# Mutating a nanobody against a Sphingomonadales BLUF domain protein

The target is a BLUF domain-containing protein from Sphingomonadales.

Target sequence: MHRIIYISTAADGLTDAGVADIVATAERDNPANQLTGFLLYNQRNFLQMLEGPRDRIGSLMRRIISDERHHGIVMMVDEEIAARSCADWQMRWIRLSLDMGRRSEELQTSLPVLSPGATQIVRNFALLS

Starting nanobody (numbered sequentially, as is the target): QVQLQESGGGSVQAGGSLRLSCVASGSVSNIIIMDWYRQAPGKQRELVAGISSNGKLTYGDFVKGRFTISRDNAKNTVYLQMDSLKPEDTAVYYCAAIVRESPYTFNSYWGHGTQVTVSS

Structure prediction before any mutation:
Amino acid sequence: MHRIIYISTAADGLTDAGVADIVATAERDNPANQLTGFLLYNQRNFLQMLEGPRDRIGSLMRRIISDERHHGIVMMVDEEIAARSCADWQMRWIRLSLDMGRRSEELQTSLPVLSPGATQIVRNFALLS
Amino acid sequence: QVQLQESGGGSVQAGGSLRLSCVASGSVSNIIIMDWYRQAPGKQRELVAGISSNGKLTYGDFVKGRFTISRDNAKNTVYLQMDSLKPEDTAVYYCAAIVRESPYTFNSYWGHGTQVTVSS
Repeated sequence: MHRIIYISTAADGLTDAGVADIVATAERDNPANQLTGFLLYNQRNFLQMLEGPRDRIGSLMRRIISDERHHGIVMMVDEEIAARSCADWQMRWIRLSLDMGRRSEELQTSLPVLSPGATQIVRNFALLS
Repeated sequence: QVQLQESGGGSVQAGGSLRLSCVASGSVSNIIIMDWYRQAPGKQRELVAGISSNGKLTYGDFVKGRFTISRDNAKNTVYLQMDSLKPEDTAVYYCAAIVRESPYTFNSYWGHGTQVTVSS
């Protein structure tokens, strides 16, 4: 079982409807590839966490890197894990509040339990943006 | 930074053949995958064929056996030989490169596309 986290830059002109479409496509496709995860979007950058078999993640990453709705993909986490952190999440869009003061509490209740390093990366993305 | 230029598109009757070329320039040593995609009007872009830097080939299920991808490393050129063309192969064909910018950073680069039209 493998986990990745990447951060990328959204393409210019991408709308909230476009982001919803990205999530719906992942939610539809992830079960067939034995993949689970979540997505954050801060109006500029994406963060996506994916968990599943290493070969399935590798095949998906080829498609993710080639998706023109974003660019500048930076791999932040690439680790082997014993068990999924969000096995019921085909792809969950964790919405970031426009109220920056509320984000820390909302993330604490919304995020699955990750490794300390992975948790810090996700929190930095959401709270420092 | 990588620039891609496709050529070889055009019109052909069903059963015919075309050979597409994609020339890469710029930071070509960082390319790890070269792909051909296609997009018909109103459809999503789909992978046709790809070749990795270590020579691994990938084909979309619908074109395996009719199309052949190859590469000339000396010319930084990737070819798509398309045989037994069908009207449903009508699309804009795009060259794409996946580039490893650093140990952890990836981008894709795309050509402008070349039109392939297959008439009955």

All structures and binding outcomes here come from computation, not from measurement.

## G50L

The G50L mutant is predicted to bind far worse than the starting design, which remains the reference. G50, in the nanobody's CDR2, only grazes the target's R62, and with leucine there the complex cannot be modelled reliably. Glycine has no side chain, so leucine may intrude on space that R62 needs.

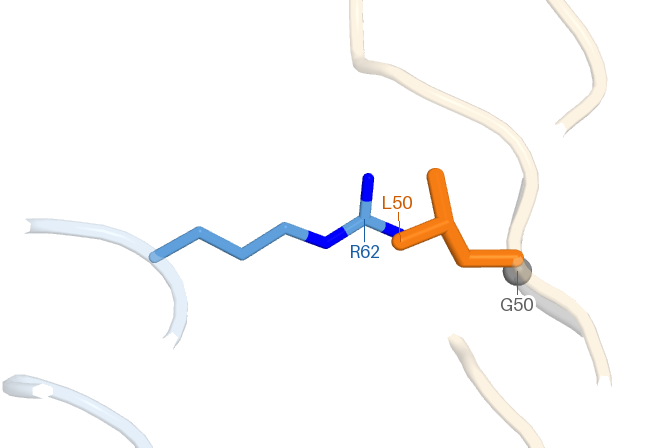
G50L is laid onto the reference pose near target R62, with the old side chain gray, the new one orange and target residues blue. The close-ups each come from a single predicted structure, whose polar contacts are dashed; the text goes by what most predictions agree on, which may be fewer bonds.

## Y104R/S108Y

Combining Y104R and S108Y in CDR3 gives a large predicted loss, and the reference stays. In the reference, Y104 makes a backbone-to-backbone hydrogen bond with the target's M75, and S108 hydrogen bonds to the backbone of the target's I65. The mutant has no dependable binding pose, and this pair alone cannot show which mutation is responsible.

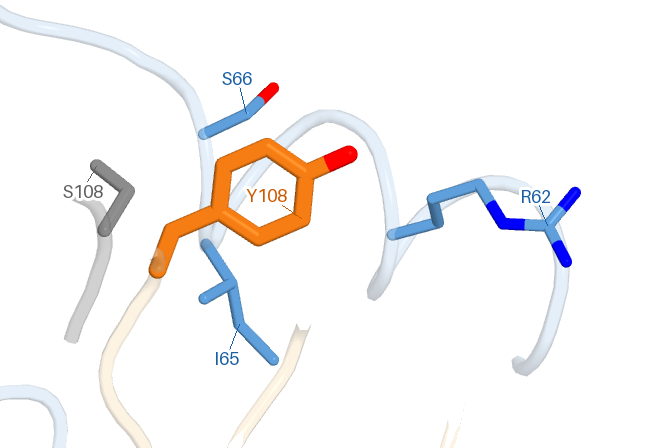
S108Y is shown with target R62, I65 and S66.

## Y104R

On its own, Y104R scores above the reference and replaces it. R104 keeps the hydrogen bond to the target's M75, as a bond between backbones can survive a change of side chain. The neighboring nanobody residue, T105, now rests against the target's V74, perhaps because the loop settles differently. This also points to S108Y as the likely problem in the previous mutant.

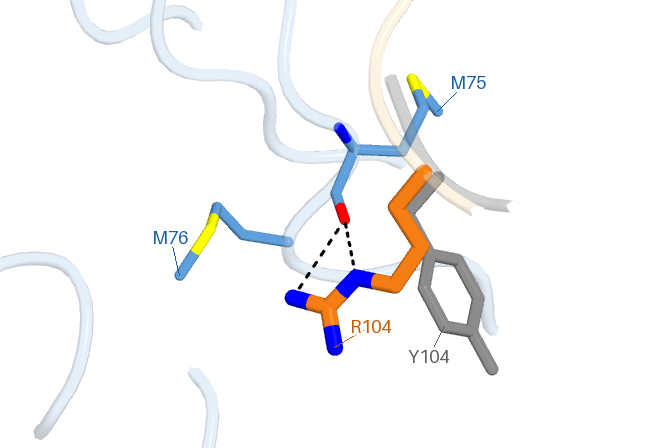
Y104R is shown with target M75 and M76.

## N107L

N107L is computed to be unfavorable and is dropped. In CDR3, N107 hydrogen bonds to the backbone of the target's G72. Leucine is similar in size but has no polar group to make that bond, and it only brushes the target's I65 and G72. The contact between nanobody T105 and target V74 also disappears.

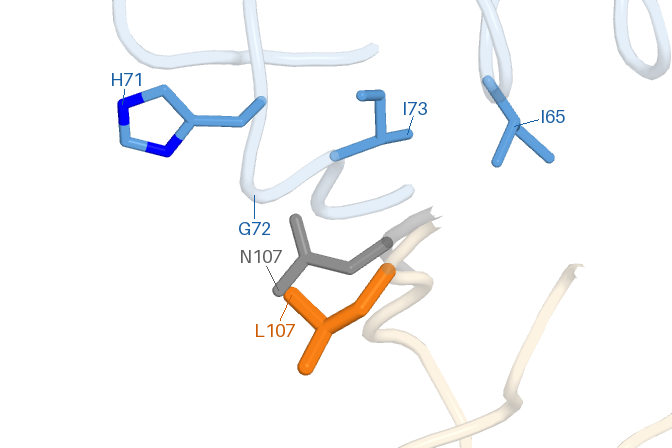
N107L is shown with target I65, H71, G72 and I73.

## D35S

D35S scores far below the reference and is not kept. D35, in CDR1, forms a salt bridge with the target's R62, and the mutant cannot be placed on the target with any certainty. Serine is shorter and uncharged, so it probably leaves the positive charge of R62 without an adequate partner.

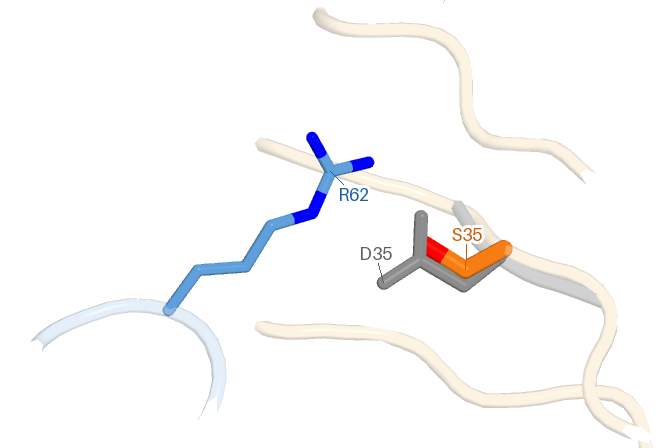
D35S is laid onto the reference pose beside target R62.

## G50N

With G50N, the nanobody is predicted to bind far worse, so G50 stays. Its light contact with the target's R62 again gives way to an unreliable model. Since polar asparagine and nonpolar leucine both fare badly, the likely issue is room for a side chain, or a backbone shape that favors glycine.

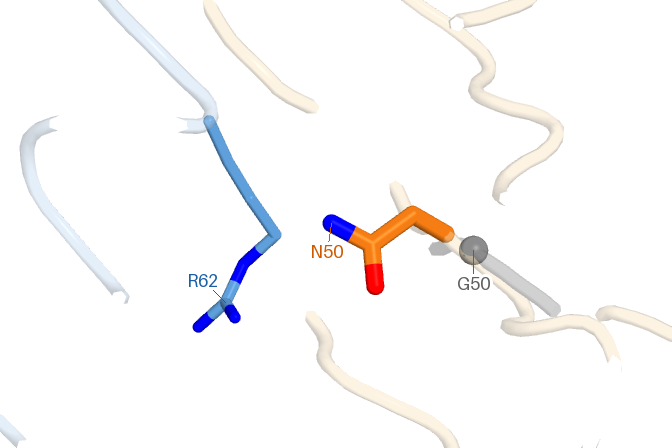
G50N is shown with target R62.

## D35W/S108N

The D35W/S108N mutant is a large predicted loss and is discarded. No trustworthy pose emerges. Tryptophan puts a bulky, neutral ring where D35 pairs with the target's R62. Asparagine enlarges S108, which hydrogen bonds to the target's I65 backbone and sits against I65 and S66. Either mutation could be disruptive.

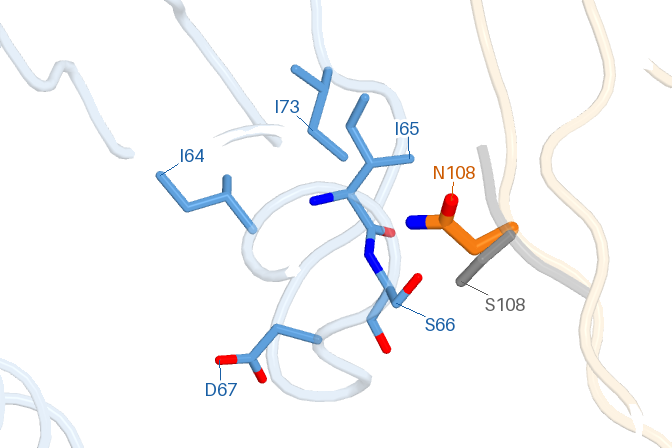
S108N is laid onto the reference pose among target I64, I65, S66, D67 and I73.

## S108N

S108N alone is computed to be strongly unfavorable, leaving the reference unchanged. N108 still touches the target's I65 and S66, but the hydrogen bond to I65 is gone. Nanobody T105 also loses target V74, and framework residue W110 loses target S66. The larger side chain may hold this stretch of the nanobody away from the target's helix.

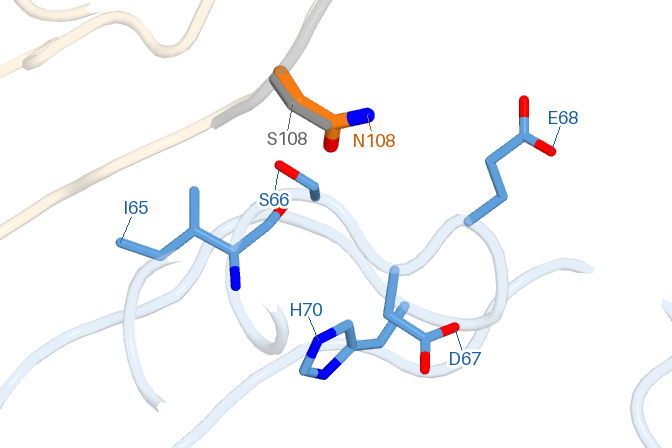
S108N is shown with target I65, S66, D67, E68 and H70.

## T105L

T105L brings a predicted gain and joins Y104R in the reference. Where this CDR3 threonine contacts the target's V74, leucine lies against G72 instead, and nanobody R104 gains packing with target M75. A glycine leaves the target's backbone exposed, and the longer, nonpolar leucine may cover that surface well.

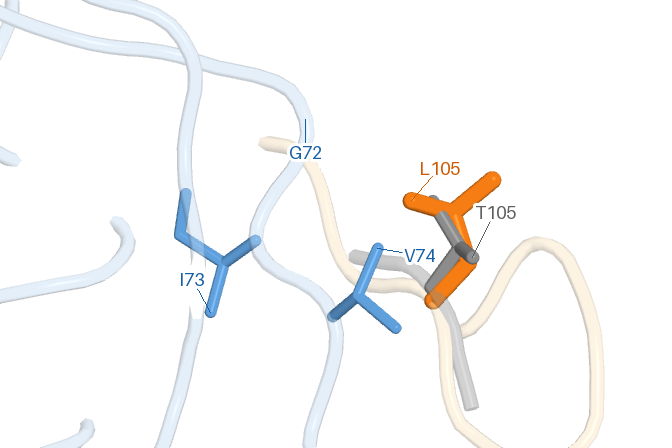
T105L is shown with target G72, I73 and V74.

## S102G

S102G scores about level with the reference and is not carried forward. Although position 102 is in CDR3, neither serine nor glycine makes a lasting contact with the target, which fits the lack of effect.

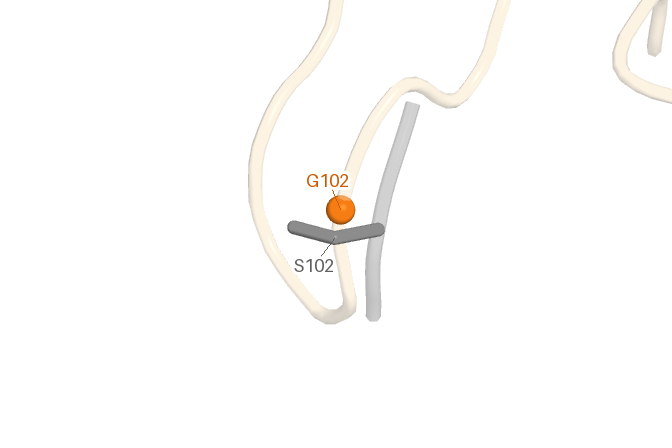
S102G is shown with no target residue near enough to draw.

## N107Q

The N107Q mutant is predicted to bind worse, and N107 is retained. Glutamine offers the same amide on a side chain one carbon longer, and it still hydrogen bonds to the backbone of the target's G72. The contacts therefore do not explain the loss. Taken with N107L, it suggests that both the length and the polarity of asparagine matter.

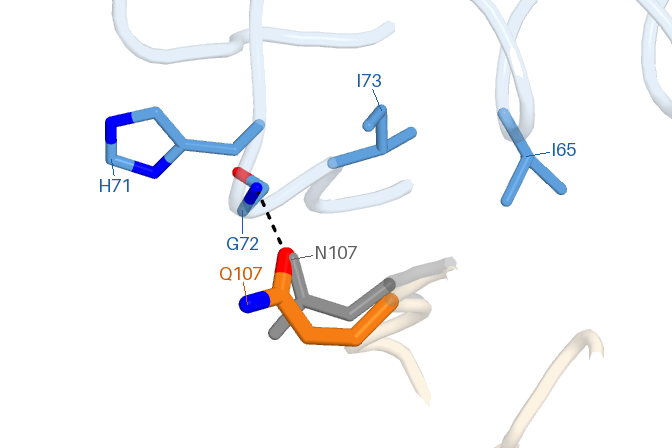
N107Q is shown with target I65, H71, G72 and I73.

## V28T/S102G

Together, V28T and S102G leave predicted binding essentially unchanged, and the reference stands. Neither position 28, in CDR1, nor position 102 steadily touches the target before or after mutation. Nanobody W110 picks up a contact with the target's E68, but without a clear benefit.

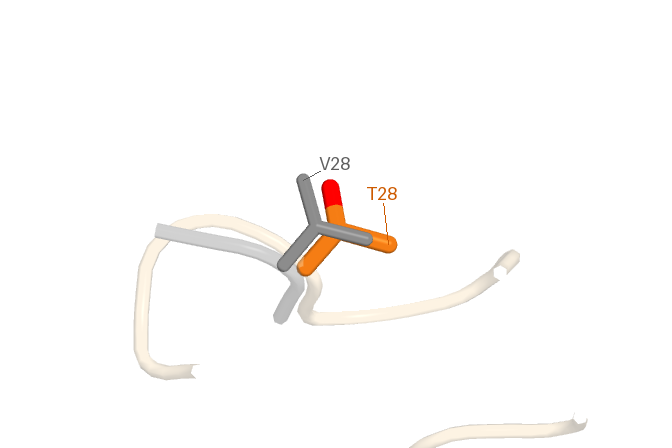
V28T is shown with no target residue within drawing range.

## S108M

S108M scores far below the reference and is set aside. Methionine touches the target's I65 and S66 but cannot reproduce serine's hydrogen bond to the I65 backbone, and nanobody W110 again loses S66. Flexible and nonpolar, it repeats the pattern of asparagine, which points to size as the shared problem.

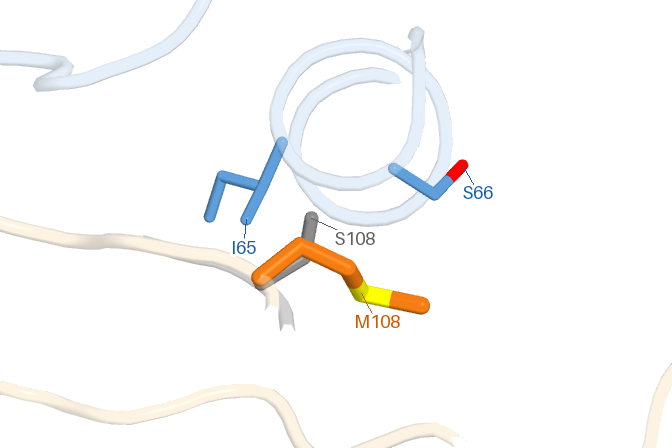
S108M is shown with target I65 and S66.

## I33L/S108F

I33L/S108F is computed to be highly unfavorable, and neither mutation is kept. In the reference, I33 of CDR1 leans against the target's R62, while S108 touches and hydrogen bonds to the target's I65. The mutant yields no credible pose. Phenylalanine fits the trend of poorly tolerated bulk at 108, but the effect of I33L cannot be separated out.

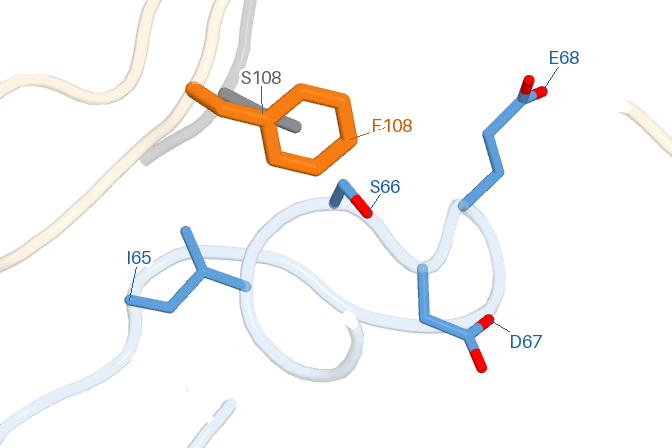
S108F is shown with target I65, S66, D67 and E68.

## L105I

L105I is a predicted loss, so leucine stays. Isoleucine gives up the contact with the target's G72 and touches V74, as threonine did. Both isoleucine and threonine branch right next to the backbone, whereas leucine branches one carbon further out. Shape, and not just hydrophobicity, seems to matter here.

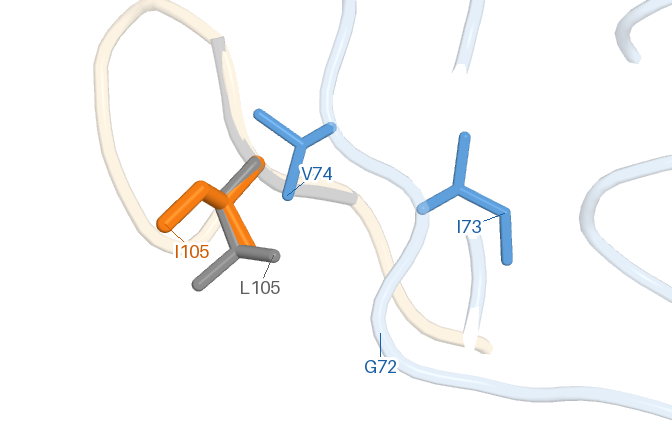
L105I is shown with target G72, I73 and V74.

## V28T/S108G

The V28T/S108G mutant is predicted to bind better and becomes the reference. T28, like V28, makes no steady target contact. G108 lacks serine's hydroxyl, yet hydrogen bonds to the target's I65 through its own backbone. Nanobody W110 gains a hydrogen bond to the backbone of target S66 and a contact with E68, while nanobody R104 loses its packing against target M75.

Removing the side chain at 108 may let the two backbones approach more closely. S108G is the likelier source of the gain, since V28T made little difference alongside S102G, but it is not tested alone.

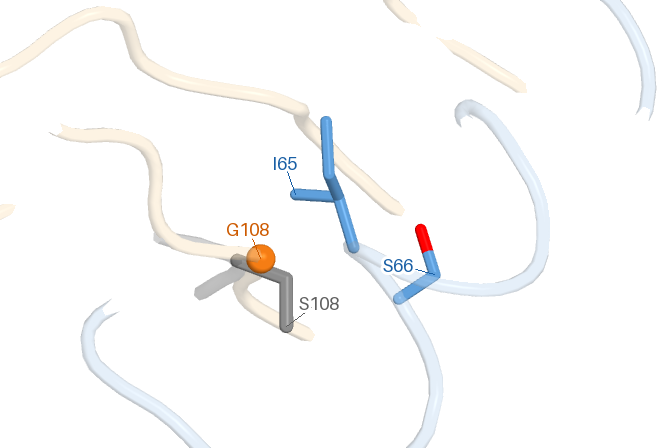
S108G is shown with target I65 and S66.

## I98D

I98D scores far below the reference and is not adopted. I98, in CDR3, nestles against the target's R62 and I65, and with aspartate the pose becomes uncertain. An acid might seem a good match for arginine, but R62 already pairs with nanobody D35. The mutation probably trades useful nonpolar packing for a charge that is costly to bury beside I65.

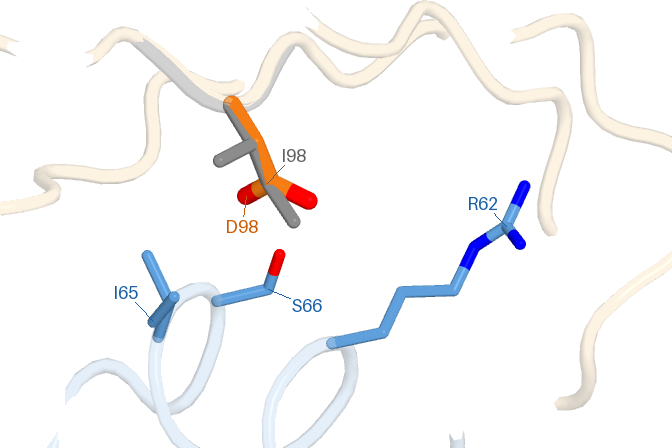
I98D is laid onto the reference pose near target R62, I65 and S66.

## The resulting nanobody

The best design carries V28T/Y104R/T105L/S108G. It is predicted to bind far better than the starting nanobody, and its interface is modelled with confidence.

Final sequence: QVQLQESGGGSVQAGGSLRLSCVASGSTSNIIIMDWYRQAPGKQRELVAGISSNGKLTYGDFVKGRFTISRDNAKNTVYLQMDSLKPEDTAVYYCAAIVRESPRLFNGYWGHGTQVTVSS

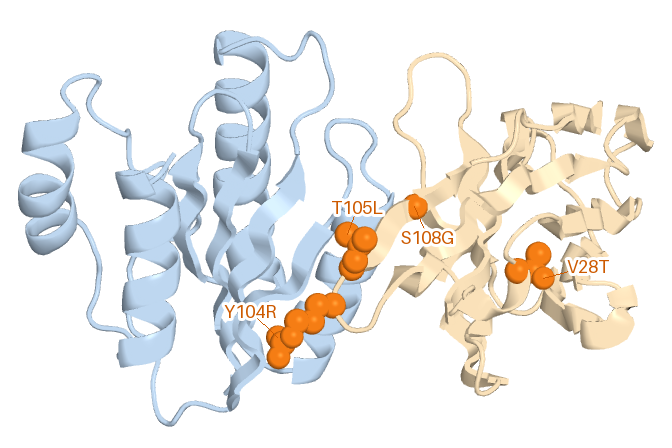
The final complex is shown with the target pale blue, the nanobody pale orange and the side chains that differ from the start as orange spheres.

## What this target wants from a binder

The predictions favor surrounding the target's R62 with complementary groups from the nanobody: an acid at 35 for the salt bridge, a hydrogen bond from T58, and nonpolar side chains at 33 and 98. Nearby position 50 does best as glycine.

Along the target's stretch from G72 to M75, the modelled interface relies heavily on backbone hydrogen bonds. Nanobody R104 bonds to M75, F106 to I73 and N107 to G72, with the F106 ring also contacting I65 and M75. The favored side chains are arginine over tyrosine at 104, leucine over threonine or isoleucine at 105, and asparagine over leucine or glutamine at 107.

At the target's I65 and S66, the predictions favor a very small residue at nanobody position 108, with glycine in the best design. Beside it, framework W110 meets target S66 and E68, and framework R45 forms a salt bridge with E68.

The mutations to avoid, by these predictions, are those that add bulk at 50 or 108, remove the charge at 35, or put an acid at 98. Positions 28 and 102 make no steady contact and appear to matter little.